# Tuning an antibody Fv against a bacterial copper chaperone

The target was a copper chaperone from a Xanthomonadaceae bacterium, or possibly one domain of it. The modelled site lay across its helices and neighboring loops.

Target sequence: MEFHIDLASQAVNLEKVEQALRAIDPAALVDLDQDGRTLRIAAGLAAPELQGLLQATGLSLATGQVMQQPSVCCGGCGG

Starting Fv: VH: EVQLQQSGAELVRPGSSVKISCKGSGYIFTRRPANWVKQRPGQGLEWIGQIYPLVDLANYNGKFKGKATLTADKSSSTAYMQLSSLTSEDSAVYFCASSFLGEDKTEYFWGQGTSVTVSS VL: DIVLTQSPASLTVSLGQRATISCRASESVYGYDDNYLHWYQQKPGQPPKLLIYRASNLASGIPARFSGSGSRTDFTLTINPVEADDVATYYCQQDLRLPVTFGGGTKLEIK

The two are predicted to dock like this:
């Protein structure tokens, strides 16, 4: 599954996030966009699991800041 | 076979601290958070917090910040909870449990519980 | 915090009858296309045992006479038919948001 996290100007410790994710899913991929605003994660976690993990790393997240992306369904399925 | 094996009963004095343990076996300990739950005699269940053992990161219920401290030893597959400044309100059975948040519940496990009695 | 309110606090049913237990959440537990509300059974001296996960999914090894329904804020655990082994306390639990919270429990007794 793929997730986008709106960091809302929070600093992120990318190494800590990556270590925590890889502990759960060794194949996890973590990326921060160029502006430092969006954390992108590919991992085999349910969204509430991911939110809890990210909060343990020190991020403050409200509902809606973790956005599960469409998988490979059709690359643009409307709703 | 997955097991969560907790340390034995504790009889302790007010004002002291106690540290109880939860040893996981039959699964990859570091791939799951360990959760702690309090149950006072004849009462319901309260979530204390959870720890991610590989990275030593924890989430706490705000009610238990300053009361409980969660740690883990990944080499021995053991989670620990220390309770400080004990009062009679801390007398309870404490459970450890595998993952709560959003996971597939088909491999969900609880320890047998550890009784802590705080007596004056 | 999401407060879970169970009703009734206790109920007594005859063997073979239907038992219905309600759980109401102070905020919706629906998110990420599912309801993160679970049901547990606990007998004295034992840890809780998972019965139903994500509102309506029967946990492994649990008899089909247990079922769950509801969404968002209103949930129901149904035991039909009630058997002697079902004497226990039942809890709902949510894990959509931290802190994880539990309902106050419902004691089931057989008359």
């Amino acid at each position: 599954m793929e997730f986008h996290i709106d960091l809302a100007s929070q600093a992120v410790n990318l190494e800590k996030v990556e270590q925590a994710l890889r502990a759960i899913d060794p194949a996890a991929l973590v990326d921060l966009d160029q502006d430092g605003r969006t954390l992108r994660i590919a991992a085999g976690l349910a969204a509430p699991e991911l939110q809890g993990l990210l909060q343990a790393t020190g991020l403050s997240l409200a509902t809606g800041q973790v956005m599960q992306q469409p998988s490979v369904c059709c690359g643009g399925c409307g709703g | 076979e997955v097991q969560l094996q907790q340390s034995g009963a504790e009889l302790v004095r007010p004002g002291s601290s106690v540290k109880i343990s939860c040893k996981g076996s039959g699964y990859i300990f570091t791939r799951r958070p360990a959760n702690w739950v309090k149950q006072r005699p004849g009462q319901g269940l309260e979530w204390i917090g959870q720890i991610y053992p590989l990275v030593d990161l924890a989430n706490y219920n705000g009610k238990f910040k300053g009361k409980a401290t969660l740690t883990a030893d990944k080499s021995s597959s053991t989670a620990y909870m220390q309770l400080s400044s004990l009062t009679s309100e801390d007398s309870a059975v404490y459970f450890c449990a595998s993952s709560f948040l959003g996971e597939d519940k088909t491999e969900y496990f609880w320890g047998q519980g550890t009784s802590v009695t705080v007596s004056s | 915090d999401i407060v879970l309110t169970q009703s009734p606090a206790s109920l007594t049913v005859s063997l073979g009858q239907r038992a219905t237990i309600s759980c109401r959440a102070s905020e919706s537990v629906y998110g990420y296309d599912d309801n993160y509300l679970h049901w547990y059974q606990q007998k004295p001296g034992q840890p809780p045992k998972l019965l139903i996960y994500r509102a309506s999914n029967l946990a492994s090894g649990i008899p089909a006479r247990f079922s769950g329904s509801g969404s968002r804020t209103d949930f129901t655990l149904t035991i039909n038919p009630v058997e002697a082994d079902d004497v226990a306390t039942y809890y709902c639990q949510q894990d959509l948001r931290l802190p994880v919270t539990f309902g106050g429990g419902t004691k089931l007794e057989i008359k």

Every structure here was predicted, and every binding verdict was computed from those structures rather than measured. H: and L: mark the binder's heavy and light chains, while target residues have no prefix. Numbering is sequential along each chain.

## CDR-L1 and CDR-L3, with heavy-chain partners

The first candidate combined H:N59S, H:G102L and L:Y32H, and its predicted interface was far worse than the starting design's. H:Asn59 had hydrogen-bonded to the backbone of Gly52 and Ala56, H:Gly102 had grazed Ala46 and Glu49, and L:Tyr32 had rested on Ala47 and Pro48. No reliable pose emerged, and no single mutation could be blamed.

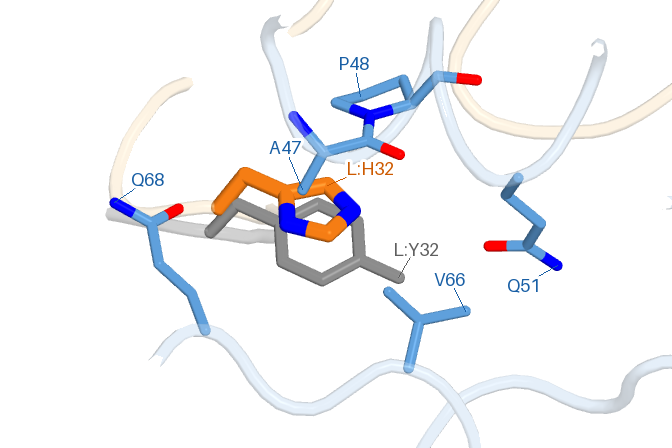
L:Y32H is overlaid near Ala47 and Pro48, with the old side chain gray, the new one orange and target residues blue. Dashes in these pictures mark polar contacts in a single prediction; a bond that most other predictions lack is treated as absent in the text.

Judged against the running best, still the starting design, H:R31Y, H:L101N and L:Y32R conferred greatly diminished predicted binding. H:Arg31 had skimmed Ala23, Ile24 and Pro26, H:Leu101 had leaned on Glu49, and L:Tyr32 had covered Ala47 and Pro48. What replaced those contacts was too uncertain to read.

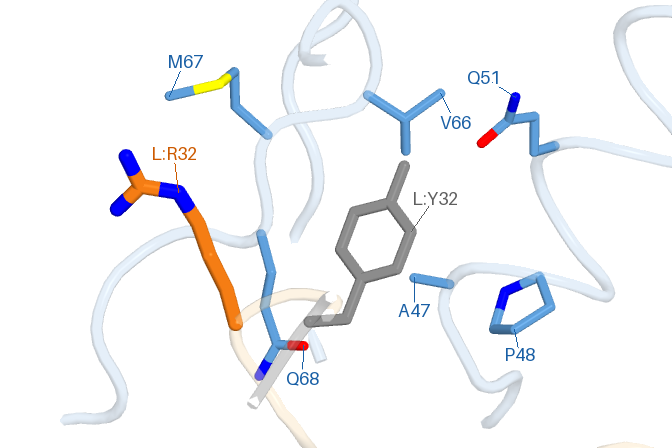
L:Y32R is shown beside Ala47, Pro48 and Gln51.

With L:R97E in place, the target was predicted to be engaged better, making this the running best. Both arginine and glutamate hydrogen-bonded to Thr63, so that bond alone didn't explain it. Elsewhere, H:Arg32 gained a salt bridge to Glu49 and L:Tyr32 reached Thr63, while H:Val55 left Gln19. The shorter, oppositely charged side chain may have let the interface settle differently.

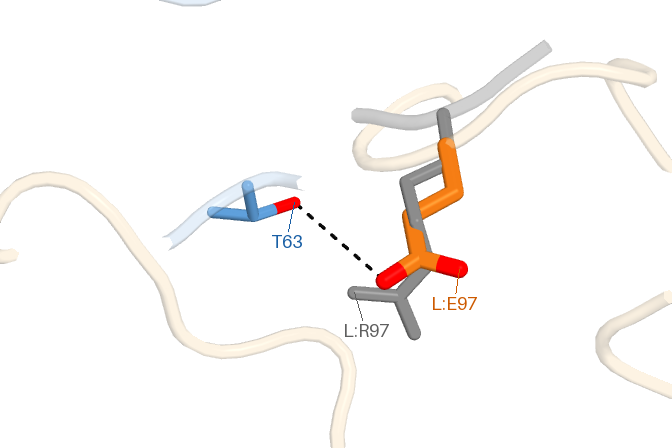
L:R97E is shown with Thr63.

Carrying H:R31K, H:Y52R and L:Y32L, the binder was expected to bind far less readily. H:Arg31 had contacted Ile24 and the Gly44 backbone, and L:Tyr32 had hydrogen-bonded to Gln51. H:Tyr52 had lain over Gly52, Leu53 and Ala56, a nonpolar patch that plausibly suited arginine poorly. With three mutations and no trustworthy pose, that remained a guess.

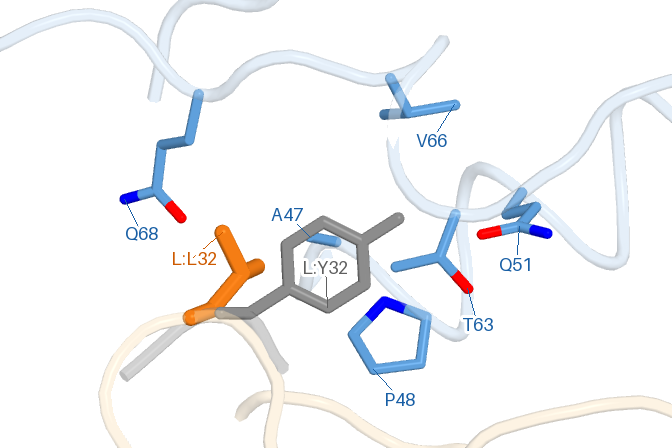
L:Y32L is overlaid near Ala47, Pro48, Gln51 and Thr63.

## CDR-H3 and CDR-H2 around Glu49

So here's the deal with the H:L101N, H:E103P and L:L96V candidate: it was predicted to bind better, and it became the running best. Neither H:Leu101 nor H:Glu103 had held a consistent contact in the previous one. In a shifted pose, H:Asn101 used its backbone to hydrogen-bond with Glu49 and the Ala46 backbone, while H:Pro103 nestled against Met1, Gly44 and Leu45. Position L:96 merely traded a glancing contact with Thr63 for one with Pro48.

H:Tyr52 also gained a hydrogen bond to Glu49, although the H:Arg32 salt bridge disappeared. Proline restricts backbone motion and may have shaped the loop for this surface, but the credit belonged to the set.

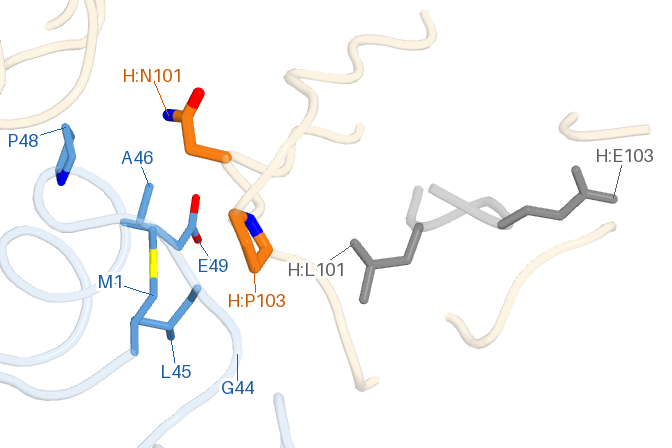
H:E103P and H:L101N are overlaid near Met1, Gly44, Leu45, Ala46 and Glu49.

For H:Y52F, H:N101H and L:G31A, the computed interface was far worse than that of the running best. H:Phe52 kept the ring's packing but, lacking a hydroxyl, lost the hydrogen bonds to Glu49 and the Leu53 backbone. H:His101 kept the bond to Glu49 but not the one to Ala46, and L:Ala31 lost glycine's faint contacts with Ala47 and Pro48. H:Phe100 also came away from Ile24, Leu45 and Glu49. Any of these losses could have contributed.

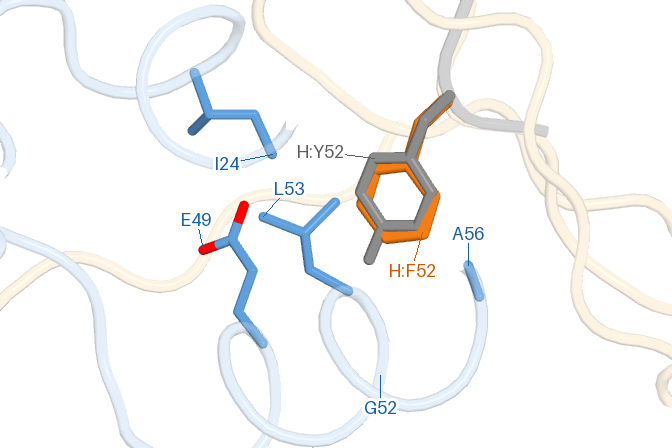
H:Y52F is shown among Ile24, Glu49, Gly52, Leu53 and Ala56.

Against the running best, H:L57N, H:P103W and L:V96W gave much weaker predicted binding. H:Leu57 had fitted against Lys16, Ala56 and Thr57, whereas asparagine only brushed Ala23. The pose moved, taking H:Trp103 from proline's patch to one around Leu29, Val30 and Arg40, and putting L:Trp96 on Ala27. H:Tyr52 lost its Leu53 hydrogen bond and Ala56 packing. Two tryptophans may have been too bulky for the earlier arrangement.

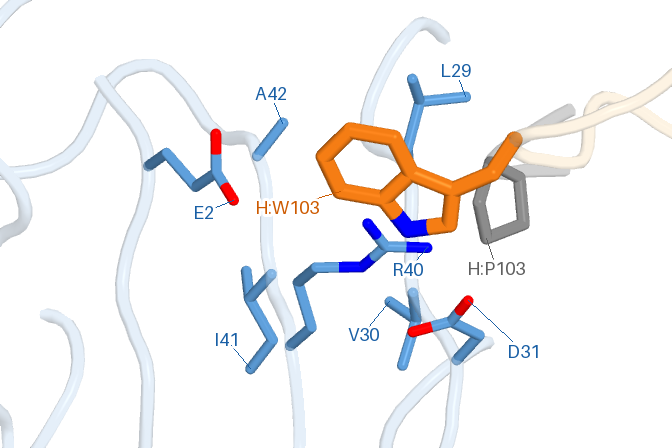
H:P103W is overlaid near Leu29, Val30, Asp31, Arg40 and Ala42.

## The Gln19 helix and the CDR-L1 edge

With H:L54S and L:Y32P in place, modelled engagement was better, and both mutations joined the running best. H:Leu54 had touched Ala23, while H:Ser54 instead made a hydrogen bond from its backbone to Gln19. L:Tyr32 had by then been contacting Gly64 and Val66 through Gln68, whereas L:Pro32 sat against Ala47 and Gln68. H:Pro33 also picked up Glu49. Smaller residues may have allowed a closer fit, though neither mutation was tested alone.

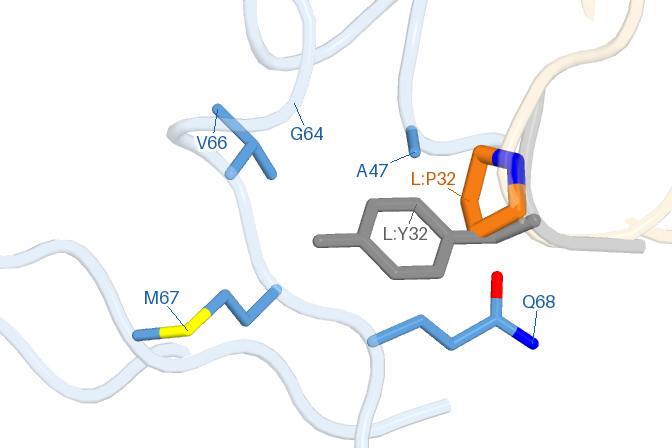
L:Y32P is shown with Ala47, Gly64, Val66, Met67 and Gln68.

Given H:R31F, H:V55Y and H:N101Y, the binder was predicted to bind much less readily. H:Arg31 had met Ile24, H:Val55 had tucked against Lys16, Gln19 and Ala20, and H:Asn101 had bonded to Ala46 and Glu49. Crowding by three new aromatic rings was conceivable, but there was no dependable pose to check.

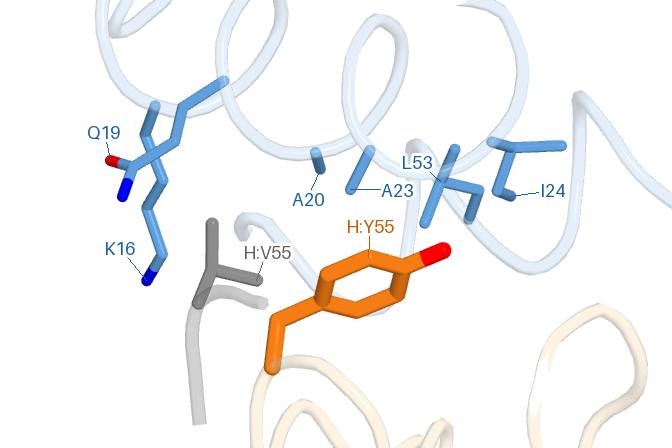
H:V55Y is shown near Lys16, Gln19 and Ala20.

The story with L:D33G was that predicted binding stayed about the same, so the running best was kept. L:Asp33 had only grazed Met1 and Gln68, and glycine made no lasting contact. Apparently there was little to lose.

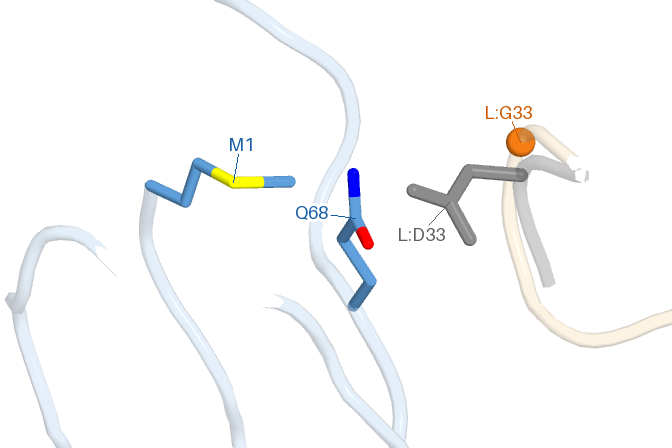
L:D33G is shown beside Met1 and Gln68.

The modelled interface for H:T30A came out worse than that of the running best. Threonine and alanine both just skimmed Ala23, so direct contact didn't explain the drop. H:Tyr52 regained Ile24, but H:Pro33 lost Glu49 and H:Ser54 lost its Gln19 bond, suggesting that threonine helped position nearby loops.

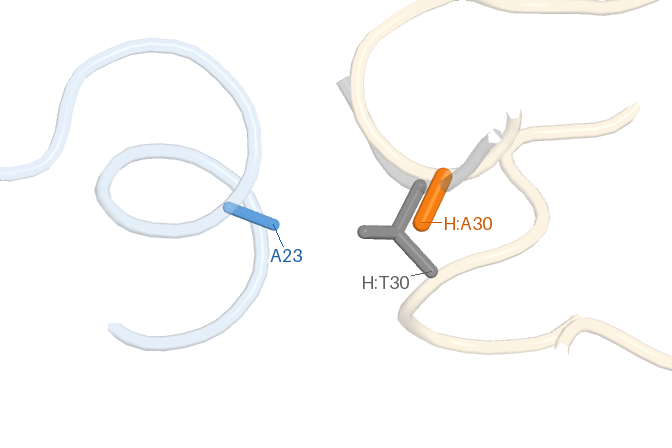
H:T30A is shown next to Ala23.

## The surface around Ile24

Compared with the running best, H:F100E, L:Y36Q and L:L98S conferred sharply diminished predicted binding. H:Phe100 had pressed against Ile24, Leu45 and Glu49, and L:Tyr36 against Ala46 and Pro48, while L:Leu98 had brushed Gly52 and Gln55. The candidate could not be placed reliably. Glutamate seemed a poor match for a greasy patch bordered by another acid, though its effect wasn't isolated.

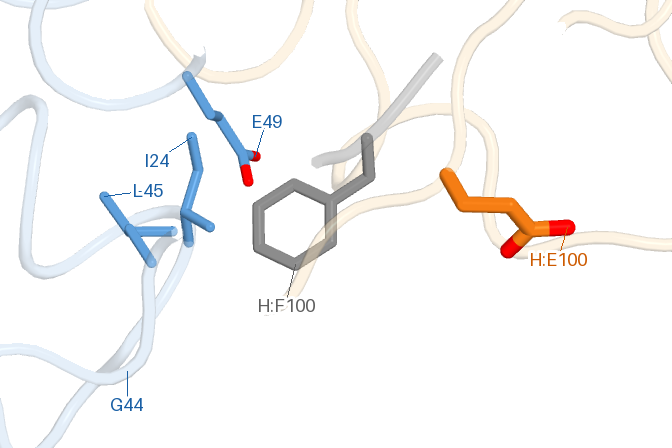
H:F100E is shown with Ile24, Gly44, Leu45 and Glu49.

With H:Y52N and L:E97M in place, the target was expected to be engaged far worse. H:Tyr52 had supplied ring packing plus hydrogen bonds to Glu49 and Leu53, and L:Glu97 had bonded to Thr63. No convincing pose resulted. Asparagine probably lacked tyrosine's reach, and methionine is a poor hydrogen-bond partner, so either could have hurt.

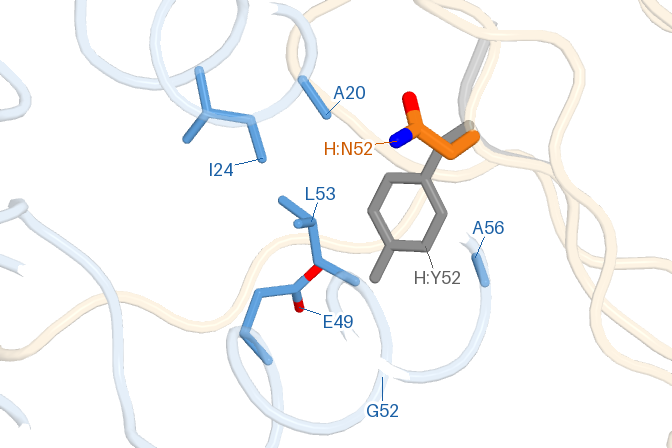
H:Y52N is overlaid near Glu49, Gly52, Leu53 and Ala56.

Carrying H:R31F alone, the binder was predicted to bind less readily. Phenylalanine lay against Ile24 just as arginine had, while H:Pro33 lost Glu49. The contacts offered little further explanation, but a more hydrophobic side chain evidently brought no benefit.

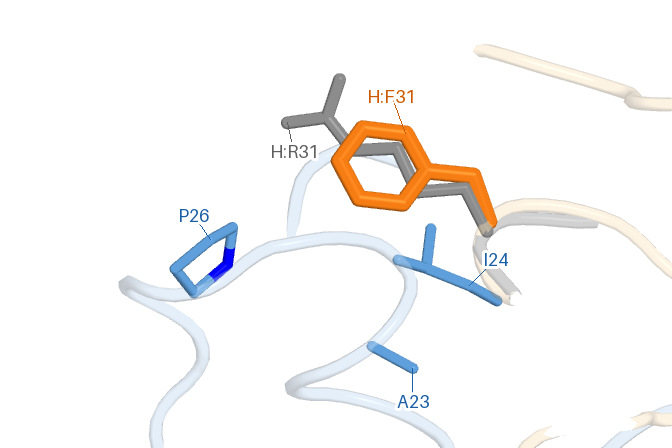
H:R31F is shown near Ala23, Ile24 and Pro26.

As for the H:V55L candidate, it was computed to bind about the same and wasn't carried forward. Leucine kept Gln19 and Ala20 but dropped Lys16. Added packing on Pro26 and Ile24 elsewhere may have offset the lost hydrogen bonds to Leu53 and Gln19 and the lost H:Pro33 contact.

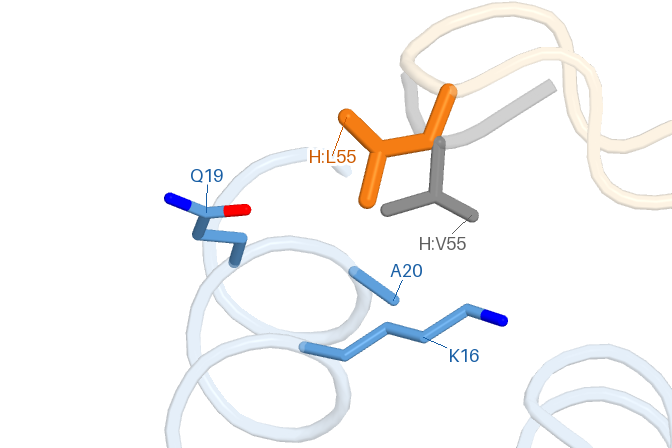
H:V55L is shown beside Lys16, Gln19 and Ala20.

For H:F100V, the predicted interface was worse than that of the running best. Where phenylalanine had spanned Ile24, Leu45 and Glu49, valine scarcely reached Glu49. H:Pro33 and H:Tyr52 also lost their Glu49 contacts, and H:Leu57 left Lys16. The ring probably both filled this space and steadied its neighbors.

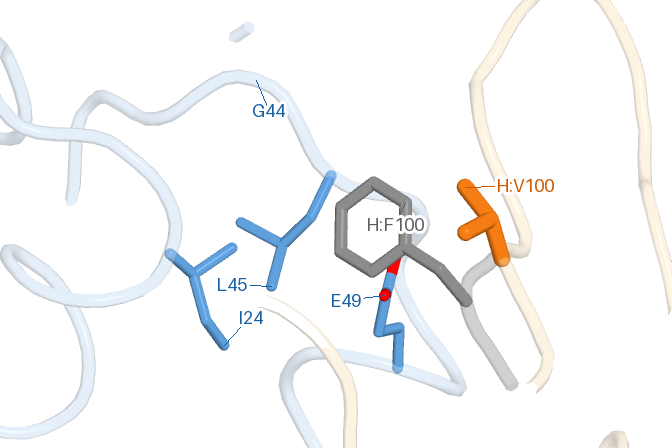
H:F100V is shown among Ile24, Gly44, Leu45 and Glu49.

## The whole interface

The overall best carried H:L54S, H:L101N, H:E103P, L:Y32P, L:L96V and L:R97E. It was predicted to bind far better than the starting design, with a confidently modelled interface.

Final Fv: VH: EVQLQQSGAELVRPGSSVKISCKGSGYIFTRRPANWVKQRPGQGLEWIGQIYPSVDLANYNGKFKGKATLTADKSSSTAYMQLSSLTSEDSAVYFCASSFNGPDKTEYFWGQGTSVTVSS VL: DIVLTQSPASLTVSLGQRATISCRASESVYGPDDNYLHWYQQKPGQPPKLLIYRASNLASGIPARFSGSGSRTDFTLTINPVEADDVATYYCQQDVELPVTFGGGTKLEIK

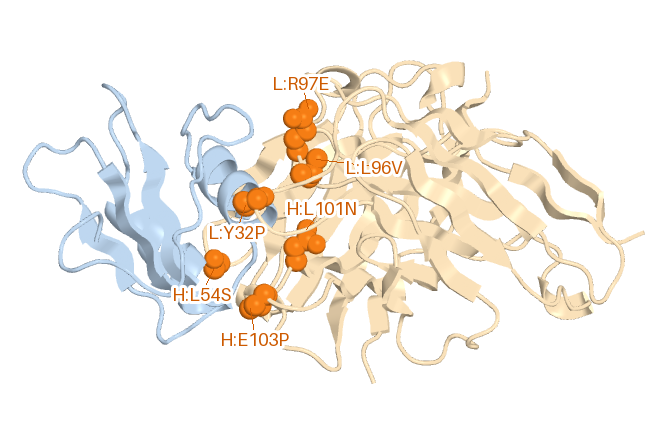
The final complex shows the target in pale blue and the binder in pale orange, with side chains that differ from the start as orange spheres.

The predictions favored an interface carried mainly by the heavy chain. At its center were H:Tyr52, offering both a ring and a hydroxyl to the Glu49 helix, and H:Phe100, a large hydrophobe spanning Ile24 and Leu45. Valine or leucine served at H:55, alongside aliphatic H:Leu57 and hydrogen-bonding H:Asn59. They also favored H:Asn101 and H:Pro103 against Gly44 through Ala46, and compact residues at H:54 and L:32, though these gains came only in combinations. Opposite Thr63, glutamate at L:97 beat arginine on its own.

The same predictions argued against shrinking H:Phe100, trimming H:Thr30 to alanine or putting phenylalanine at H:31. Less directly, since other mutations came along, they also argued against replacing H:Tyr52 or adding bulky aromatics at H:101 and H:103.